The target is a fimbrial protein from Yersiniaceae.

Target sequence: MTLKGGLRAPPPCTISDGGTLAIEFGDRVGINKVNGENYRQKVDYTIRCDSPGALPWEVVLMVKGTATAFDKTAVQTNKTDLGIRLYQNGASLLINSAIKVDPANPPRLEAVPVAKPGATLTEGAFSATATLQANYQ

Starting minibinder: QNKNIPDNDASLVLGLNYLWKSKDGDGELKEEDFKIMEALIAKVSPKERKAMEKIKARKRKEYEAYKAAKQ

Predicted structure:
């Protein structure tokens, strides 16, 4: 739908003041204990959206990044067979897919390490990065 | 190496953790492990790098304290 005189972009939303959200999964993440349930962590974030005026804009939230080949709800780490799965309000969250949200009551986000089924994980340091964004749509 | 992350978006750093081989996860970090962490940090944006460097520094401090306590 094209609004009359409304081809202007909606005002921005800001996540956590545009900062960095660093999530650690505990001091000792054991290879044999990575099962998509252990080491689960809350992602504490805030959403602030400037008022769109009287227009009926909806807010969407998205995690942008590289999804693993084996699980499109997990962000790829430096280890091929290790991903970080994301949940919103307990439900799977597809990487690179927007979901509708109420910015006054944003969904609870959680992250948890997951392994490719059948893989043998290797010892070592791991990390993944992604971008968390909210926009009017 | 630098990502173009809009000022309004947040960067997620998921990890800078260590994955341990043993059943109980009770290994010790080695100097080589910190080199791996350095390589990971080198691949991220400046905004993410600052956060990851802080995590790495804390882990080194904890590692050195742990070694001293075990003597």
């Amino acid at each position: 739908m094209t609004l009359k005189g409304g081809l202007r972009a909606p005002p921005p939303c800001t996540i956590s003041d545009g900062g960095t959200l660093a999530i650690e999964f505990g001091d000792r993440v054991g290879i044999n204990k990575v099962n998509g349930e252990n080491y689960r962590q809350k992602v504490d974030y805030t959403i602030r959206c400037d008022s769109p005026g009287a227009l009926p804009w909806e807010v969407v939230l998205m995690v942008k990044g590289t999804a693993t080949a084996f699980d499109k709800t997990a962000v790829q780490t430096n280890k091929t067979d290790l991903g970080i799965r994301l949940y919103q309000n307990g439900a799977s969250l597809l990487i690179n897919s927007a979901i509708k949200v109420d910015p006054a009551n944003p969904p609870r986000l959680e992250a948890v390490p997951v392994a490719k089924p059948g893989a043998t994980l290797t010892e070592g340091a791991f990390s993944a990065t992604a971008t968390l964004q909210a926009n009017y749509q | 190496q630098n990502k173009n992350i809009p000022d309004n978006d947040a960067s997620l750093v998921l990890g800078l953790n260590y994955l341990w081989k043993s059943k109980d996860g009770d290994g010790e970090l080695k100097e080589e492990d910190f080199k791996i962490m350095e390589a990971l940090i080198a691949k991220v944006s400046p905004k993410e790098r600052k956060a990851m460097e802080k995590i790495k520094a804390r882990k080194r401090k904890e590692y050195e304290a742990y070694k001293a306590a075990k003597q």

All structures were modelled, and all effects on binding were predicted from those models rather than measured.

## Round 1: A10H

The starting design served as the first template, the best design so far on which mutations were made. A10H replaced an alanine in the binder's first strand that nestled against target Ile15 and Leu21. Here the mutation sharply lowered predicted binding.

The histidine hydrogen-bonded to the backbone of target Ile15 but lost Leu21, and binder Asn8 let go of target Thr14 and Ile15. The ring was probably too bulky for this spot and displaced the neighboring loop.

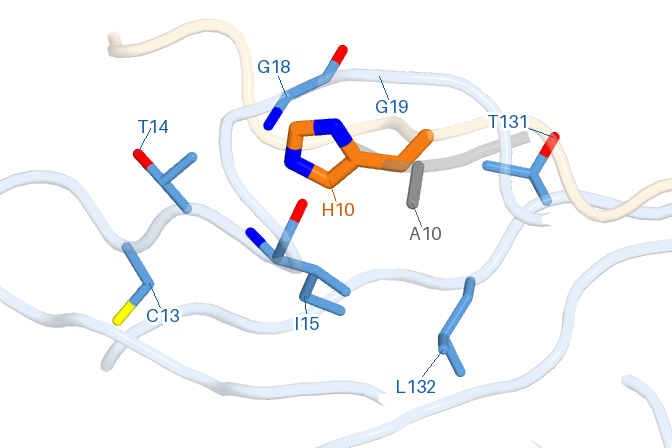
A10H near target Thr14, Ile15 and Leu132, with the old side chain gray, the new one orange and target residues blue. Throughout, dashed lines are the polar contacts of just the one model drawn; the text counts only contacts that most of the models share.

## Round 2: A51Y

A51Y changed an alanine in the binder's second helix that rested on target Thr20. From what the model said, it likely diminished binding a great deal.

The tyrosine kept that contact and also reached target Ala22, so the contacts did not explain the loss. Perhaps the helix lay too close to the target to accommodate a large ring.

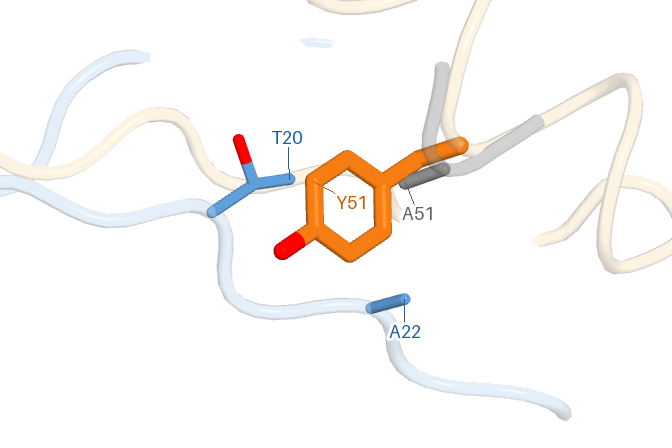
A51Y beside target Thr20 and Ala22.

## Round 3: L19M and M52E

L19M altered a second-strand leucine surrounded by target Val29, Ile31, Lys79, Leu121 and Phe126, while M52E altered a second-helix methionine that only grazed target Ser127. Carrying both, the binder was predicted to bind worse than the template.

Binder Met19 kept the hydrophobic neighbors but lost target Lys79, and binder Glu52 hydrogen-bonded to target Ser127. A poorer fit without leucine's branching, or the cost of shielding a charge from water, could have been responsible.

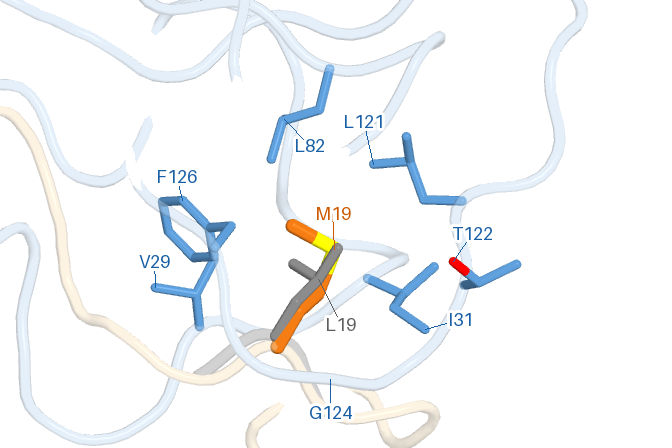
L19M among target Val29, Ile31, Leu121 and Phe126.

## Round 4: M52R

M52R alone replaced the same methionine at the edge of target Ser127. Here the mutation lowered predicted binding by a wide margin.

The arginine hydrogen-bonded to target Ser127 and the Ala128 backbone and touched Thr129, but binder Tyr18 and Leu40 both slipped off target Ala125. Both designs with a charge at position 52 had fared poorly, suggesting that a nonpolar side chain there helped seat the binder.

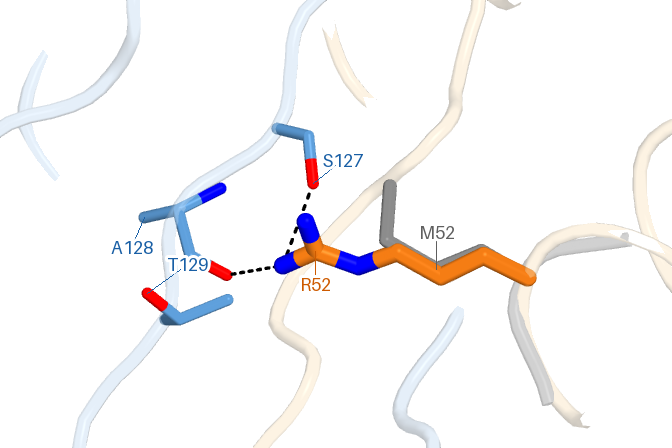
M52R alongside target Ser127, Ala128 and Thr129.

## Round 5: A10S and L40F

A10S changed the alanine against target Ile15 and Leu21, and L40F changed a first-helix leucine lying on target Asn78, Ala125 and Phe126. According to the model, the pair likely diminished binding.

The serine kept alanine's contacts and added hydrogen bonds to the target backbone at Ile15 and Gly19. The phenylalanine shifted onto target Ser127, Ala128 and Thr129. Either a hydroxyl in a snug hydrophobic spot or the loss of leucine's partners may have outweighed the new bonds.

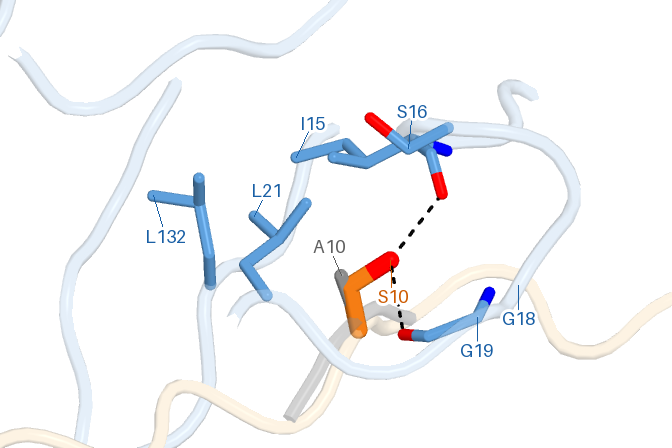
A10S near target Ile15, Gly19 and Leu21.

## Round 6: K47R

K47R replaced a second-helix lysine that hydrogen-bonded to the backbone of target Gly18 and lay against Gly19. Carrying it, the binder was expected to bind like the template, which was retained.

Arginine gave up the contact with target Gly19 but preserved the hydrogen bond. Either long, positive side chain seemed able to serve as the donor.

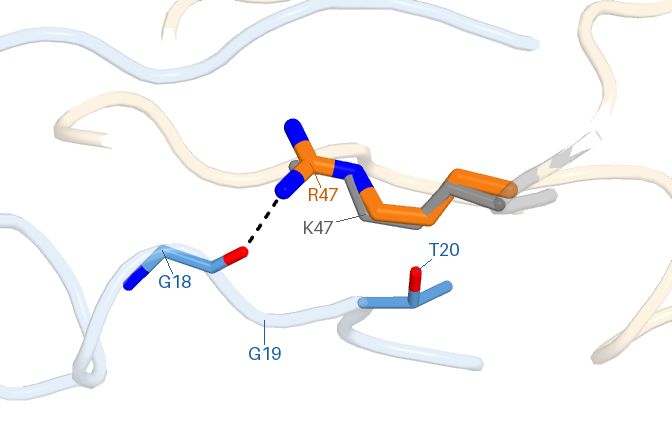
K47R beside target Gly18, Gly19 and Thr20.

## Round 7: S11T

S11T added a methyl group to a first-strand serine that touched target Thr20 and paired through its backbone with Gly19 and Leu21. Here the mutation lowered computed binding.

Threonine made all the same contacts, so they offered no explanation.

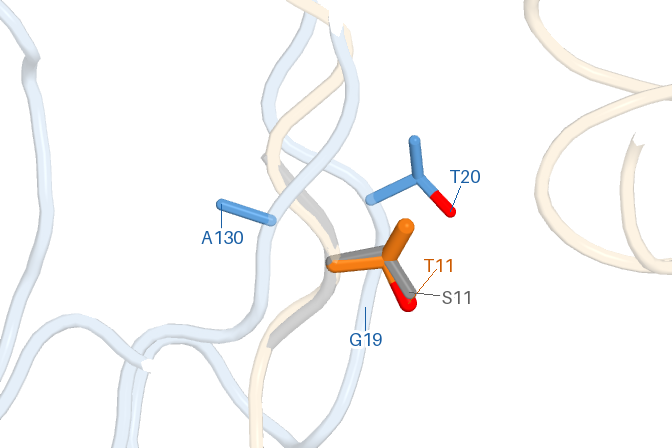
S11T with target Gly19, Thr20 and Ala130.

## Round 8: L14N and N17D

L14N replaced a first-strand leucine tucked among target Ile23, Phe25, Val75, Ile84 and Ala128. N17D replaced a second-strand asparagine that hydrogen-bonded to the target backbone at Phe25 and Gly26. From what the model said, the two together likely weakened binding.

Binder Asp17 kept the old contacts. Binder Asn14 found hydrogen bonds to the backbone of target Phe126 and Ala128 but left Ile23, Val75 and Ile84. Vacating that hydrophobic pocket was a plausible cause, although the aspartate's charge could also have contributed.

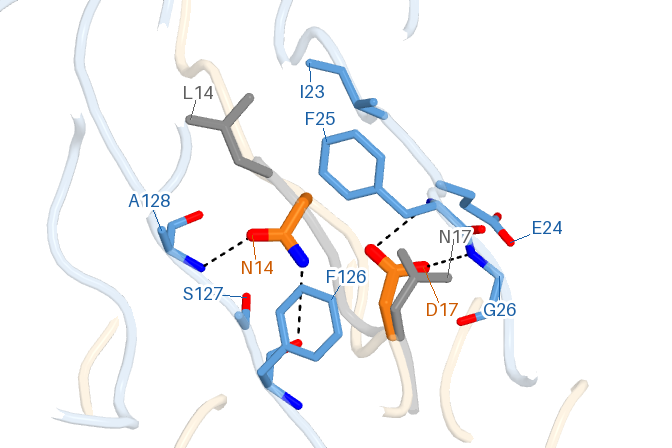
L14N and N17D near target Ile23, Phe25, Gly26, Phe126 and Ala128.

## Round 9: L12F

L12F enlarged a first-strand leucine seated between target Leu21, Ala130 and Leu132. Carrying it, the binder was predicted to bind less well than the template.

The ring additionally reached target Val43 and Val63, but binder Ser11 lost target Thr20 and binder Leu14 lost target Phe25. The extra bulk probably disturbed the strand on either side.

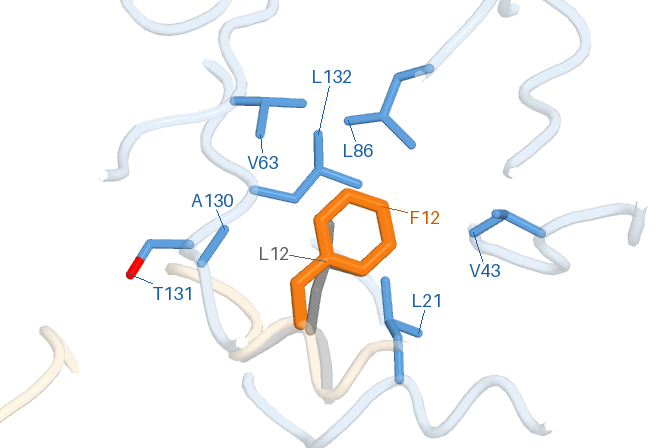
L12F among target Leu21, Val43, Val63, Ala130 and Leu132.

## Round 10: L12F and L19Y

L12F, at the site bounded by target Leu21, Ala130 and Leu132, was combined with L19Y, at the leucine enclosed by target Val29, Ile31, Lys79, Leu121 and Phe126. Here the combination lowered predicted binding, and the starting design remained the template.

The phenylalanine sat much as in round 9. The tyrosine merely brushed the target and lost the backbone pairing with target Gly124, suggesting that it did not fit leucine's pocket. Its own cost was unclear, since L12F alone had also been unfavorable.

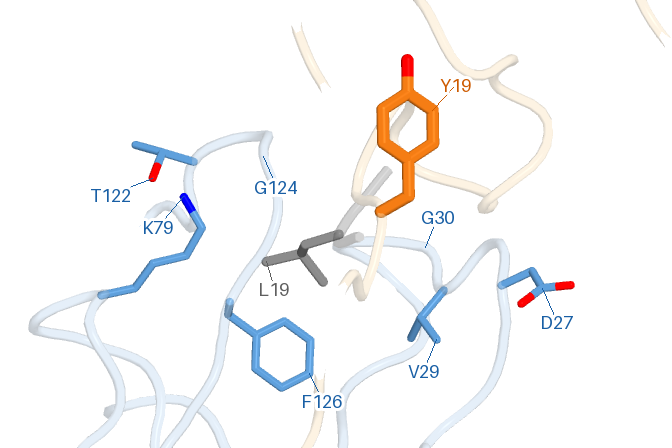
L19Y near target Asp27, Val29, Gly124 and Phe126.

## Round 11: K21A

K21A shortened a binder loop lysine that leaned on target Glu123. By the model's account, it likely enhanced binding, and this design became the template.

Alanine still touched the glutamate, so the contacts left the gain unexplained. The lysine had formed no salt bridge there, and its long, flexible chain may have been dispensable.

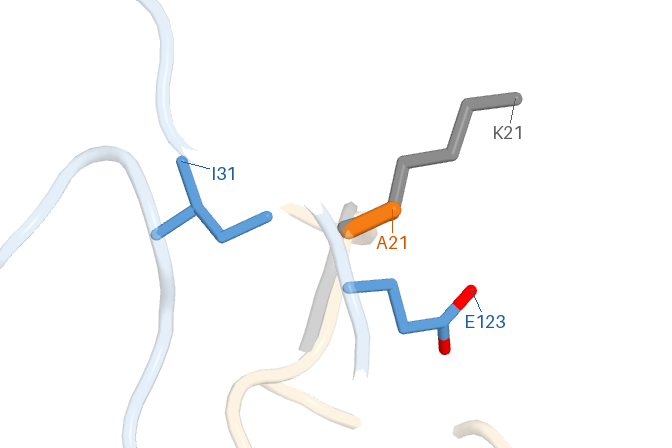
K21A with target Ile31 and Glu123.

## Round 12: G15A

G15A changed the glycine between the binder's strands, whose backbone hydrogen-bonded to target Ile23. Carrying it, the binder was expected to bind worse than the K21A template, so it was dropped.

The alanine kept that bond and touched target Phe25, while binder Leu14 lost its contact with the same ring. The methyl may have crowded the site or restricted a backbone shape that glycine adopts easily.

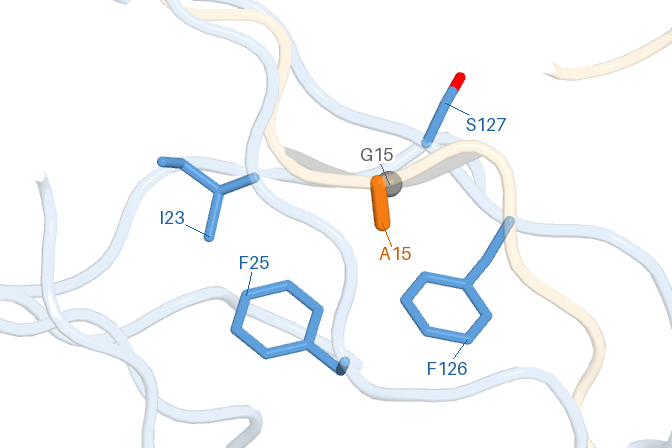
G15A near target Ile23, Phe25, Phe126 and Ser127.

## Round 13: W20F and I36E

W20F replaced a loop tryptophan that lay against target Arg28 and made backbone hydrogen bonds with Val29 and Ile31. I36E replaced a first-helix isoleucine in faint contact with target Ala125. Here the pair raised predicted binding, and both joined K21A in the template.

Phenylalanine preserved the tryptophan's contacts, and the glutamate hydrogen-bonded to the backbone of target Ala125. Binder Leu12, Gly15 and Asn17 gained contacts with target Val63, Ser127 and Val29, respectively, though binder Leu14 lost target Phe25. The glutamate may have anchored the helix, or the smaller ring may have let the strands settle, but neither was tried alone.

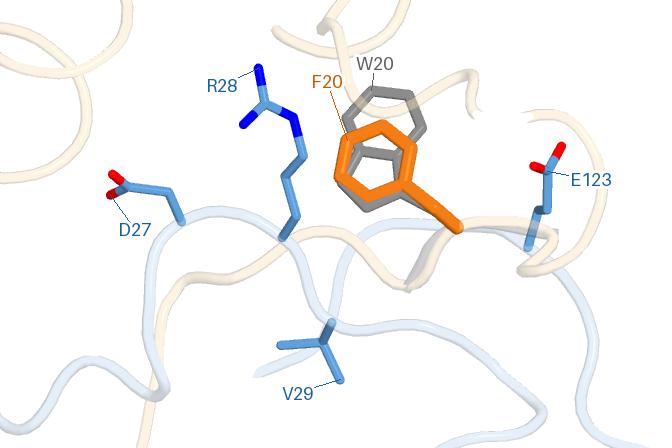
W20F beside target Asp27, Arg28 and Val29.

## Round 14: Y18K

Y18K replaced a second-strand tyrosine that, in this template, lay across target Glu123, Gly124 and Ala125. From what the model said, it likely strengthened binding, and it was carried forward.

The lysine covered less of the target but formed a salt bridge with its Glu123. Matching that negative charge was probably worth more than the ring's broader contact.

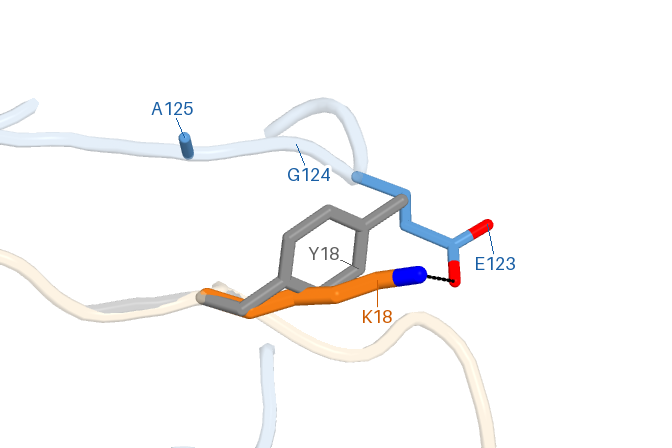
Y18K alongside target Glu123, Gly124 and Ala125.

## Round 15: L12I

L12I changed the first-strand leucine that now touched target Leu21, Val63, Ala130 and Leu132. Carrying it, the binder was predicted to bind about as well as the template, and leucine stayed.

Isoleucine lost target Val63 but kept the other partners. Taken with L12F, this suggested that the pocket tolerated different branching more readily than an aromatic ring.

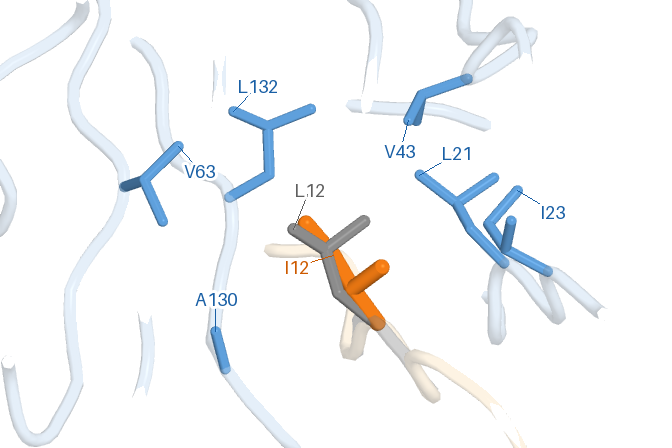
L12I among target Leu21, Val63, Ala130 and Leu132.

## Round 16: E48R

E48R reversed the charge of a second-helix glutamate resting on target Thr129. Here the mutation kept predicted binding roughly steady and was not adopted.

Arginine kept that contact and added hydrogen bonds to target Thr131 and the Ala130 backbone, while binder Asn8 and Leu12 lost target Pro12 and Val63, respectively. The changes may have cancelled, or the new bonds may simply have replaced bonds to water.

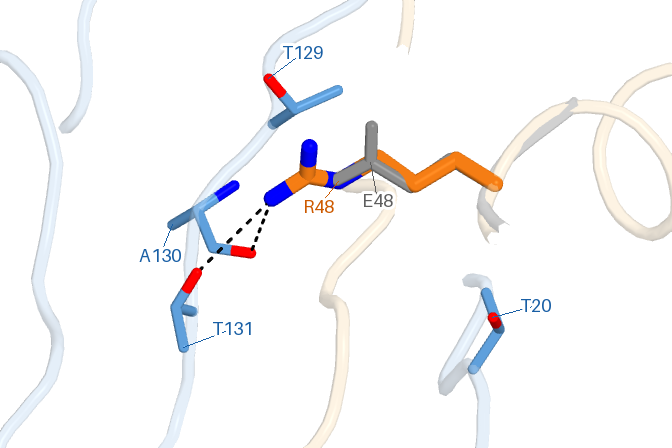
E48R near target Thr129, Ala130 and Thr131.

## The resulting design

The best design carried Y18K, W20F, K21A and I36E. It was predicted to bind far better than the start, and its interface was modelled with confidence.

Final sequence: QNKNIPDNDASLVLGLNKLFASKDGDGELKEEDFKEMEALIAKVSPKERKAMEKIKARKRKEYEAYKAAKQ

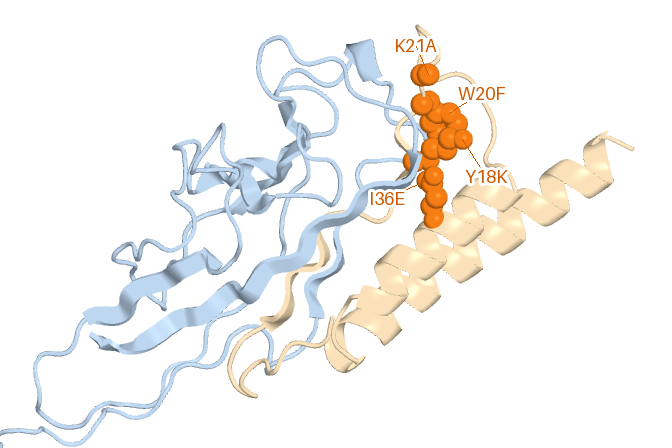
The final complex, with the target pale blue, the binder pale orange and the side chains changed from the start as orange spheres.

## What this target wants

The predictions favored binder strands paired along their backbones with the target on both sides, roughly target Gly19 to Ile31 on one and Gly124 to Leu132 on the other. Binder Ala10, Leu12, Leu14 and Leu19 filled the hydrophobic sites between them. The preferred residues were alanine at 10, serine at 11, leucine or isoleucine at 12 and glycine at 15. Leucine also looked best at 14 and 19, although those positions changed only in paired mutations.

Around this core, the favored binder offered a lysine at 18 to target Glu123, an aromatic ring at 20 to target Arg28, and a small residue at 21. Glutamate at 36, tested only together with phenylalanine at 20, bonded to the backbone of target Ala125. Binder Arg58 and Lys59 formed salt bridges with target Glu24 but were never varied.

The predictions argued against rings at binder positions 10, 12 and 51, and against arginine, perhaps any charge, at 52. Extra contacts alone did not ensure better predicted binding, particularly when they came at the expense of a neighbor's fit.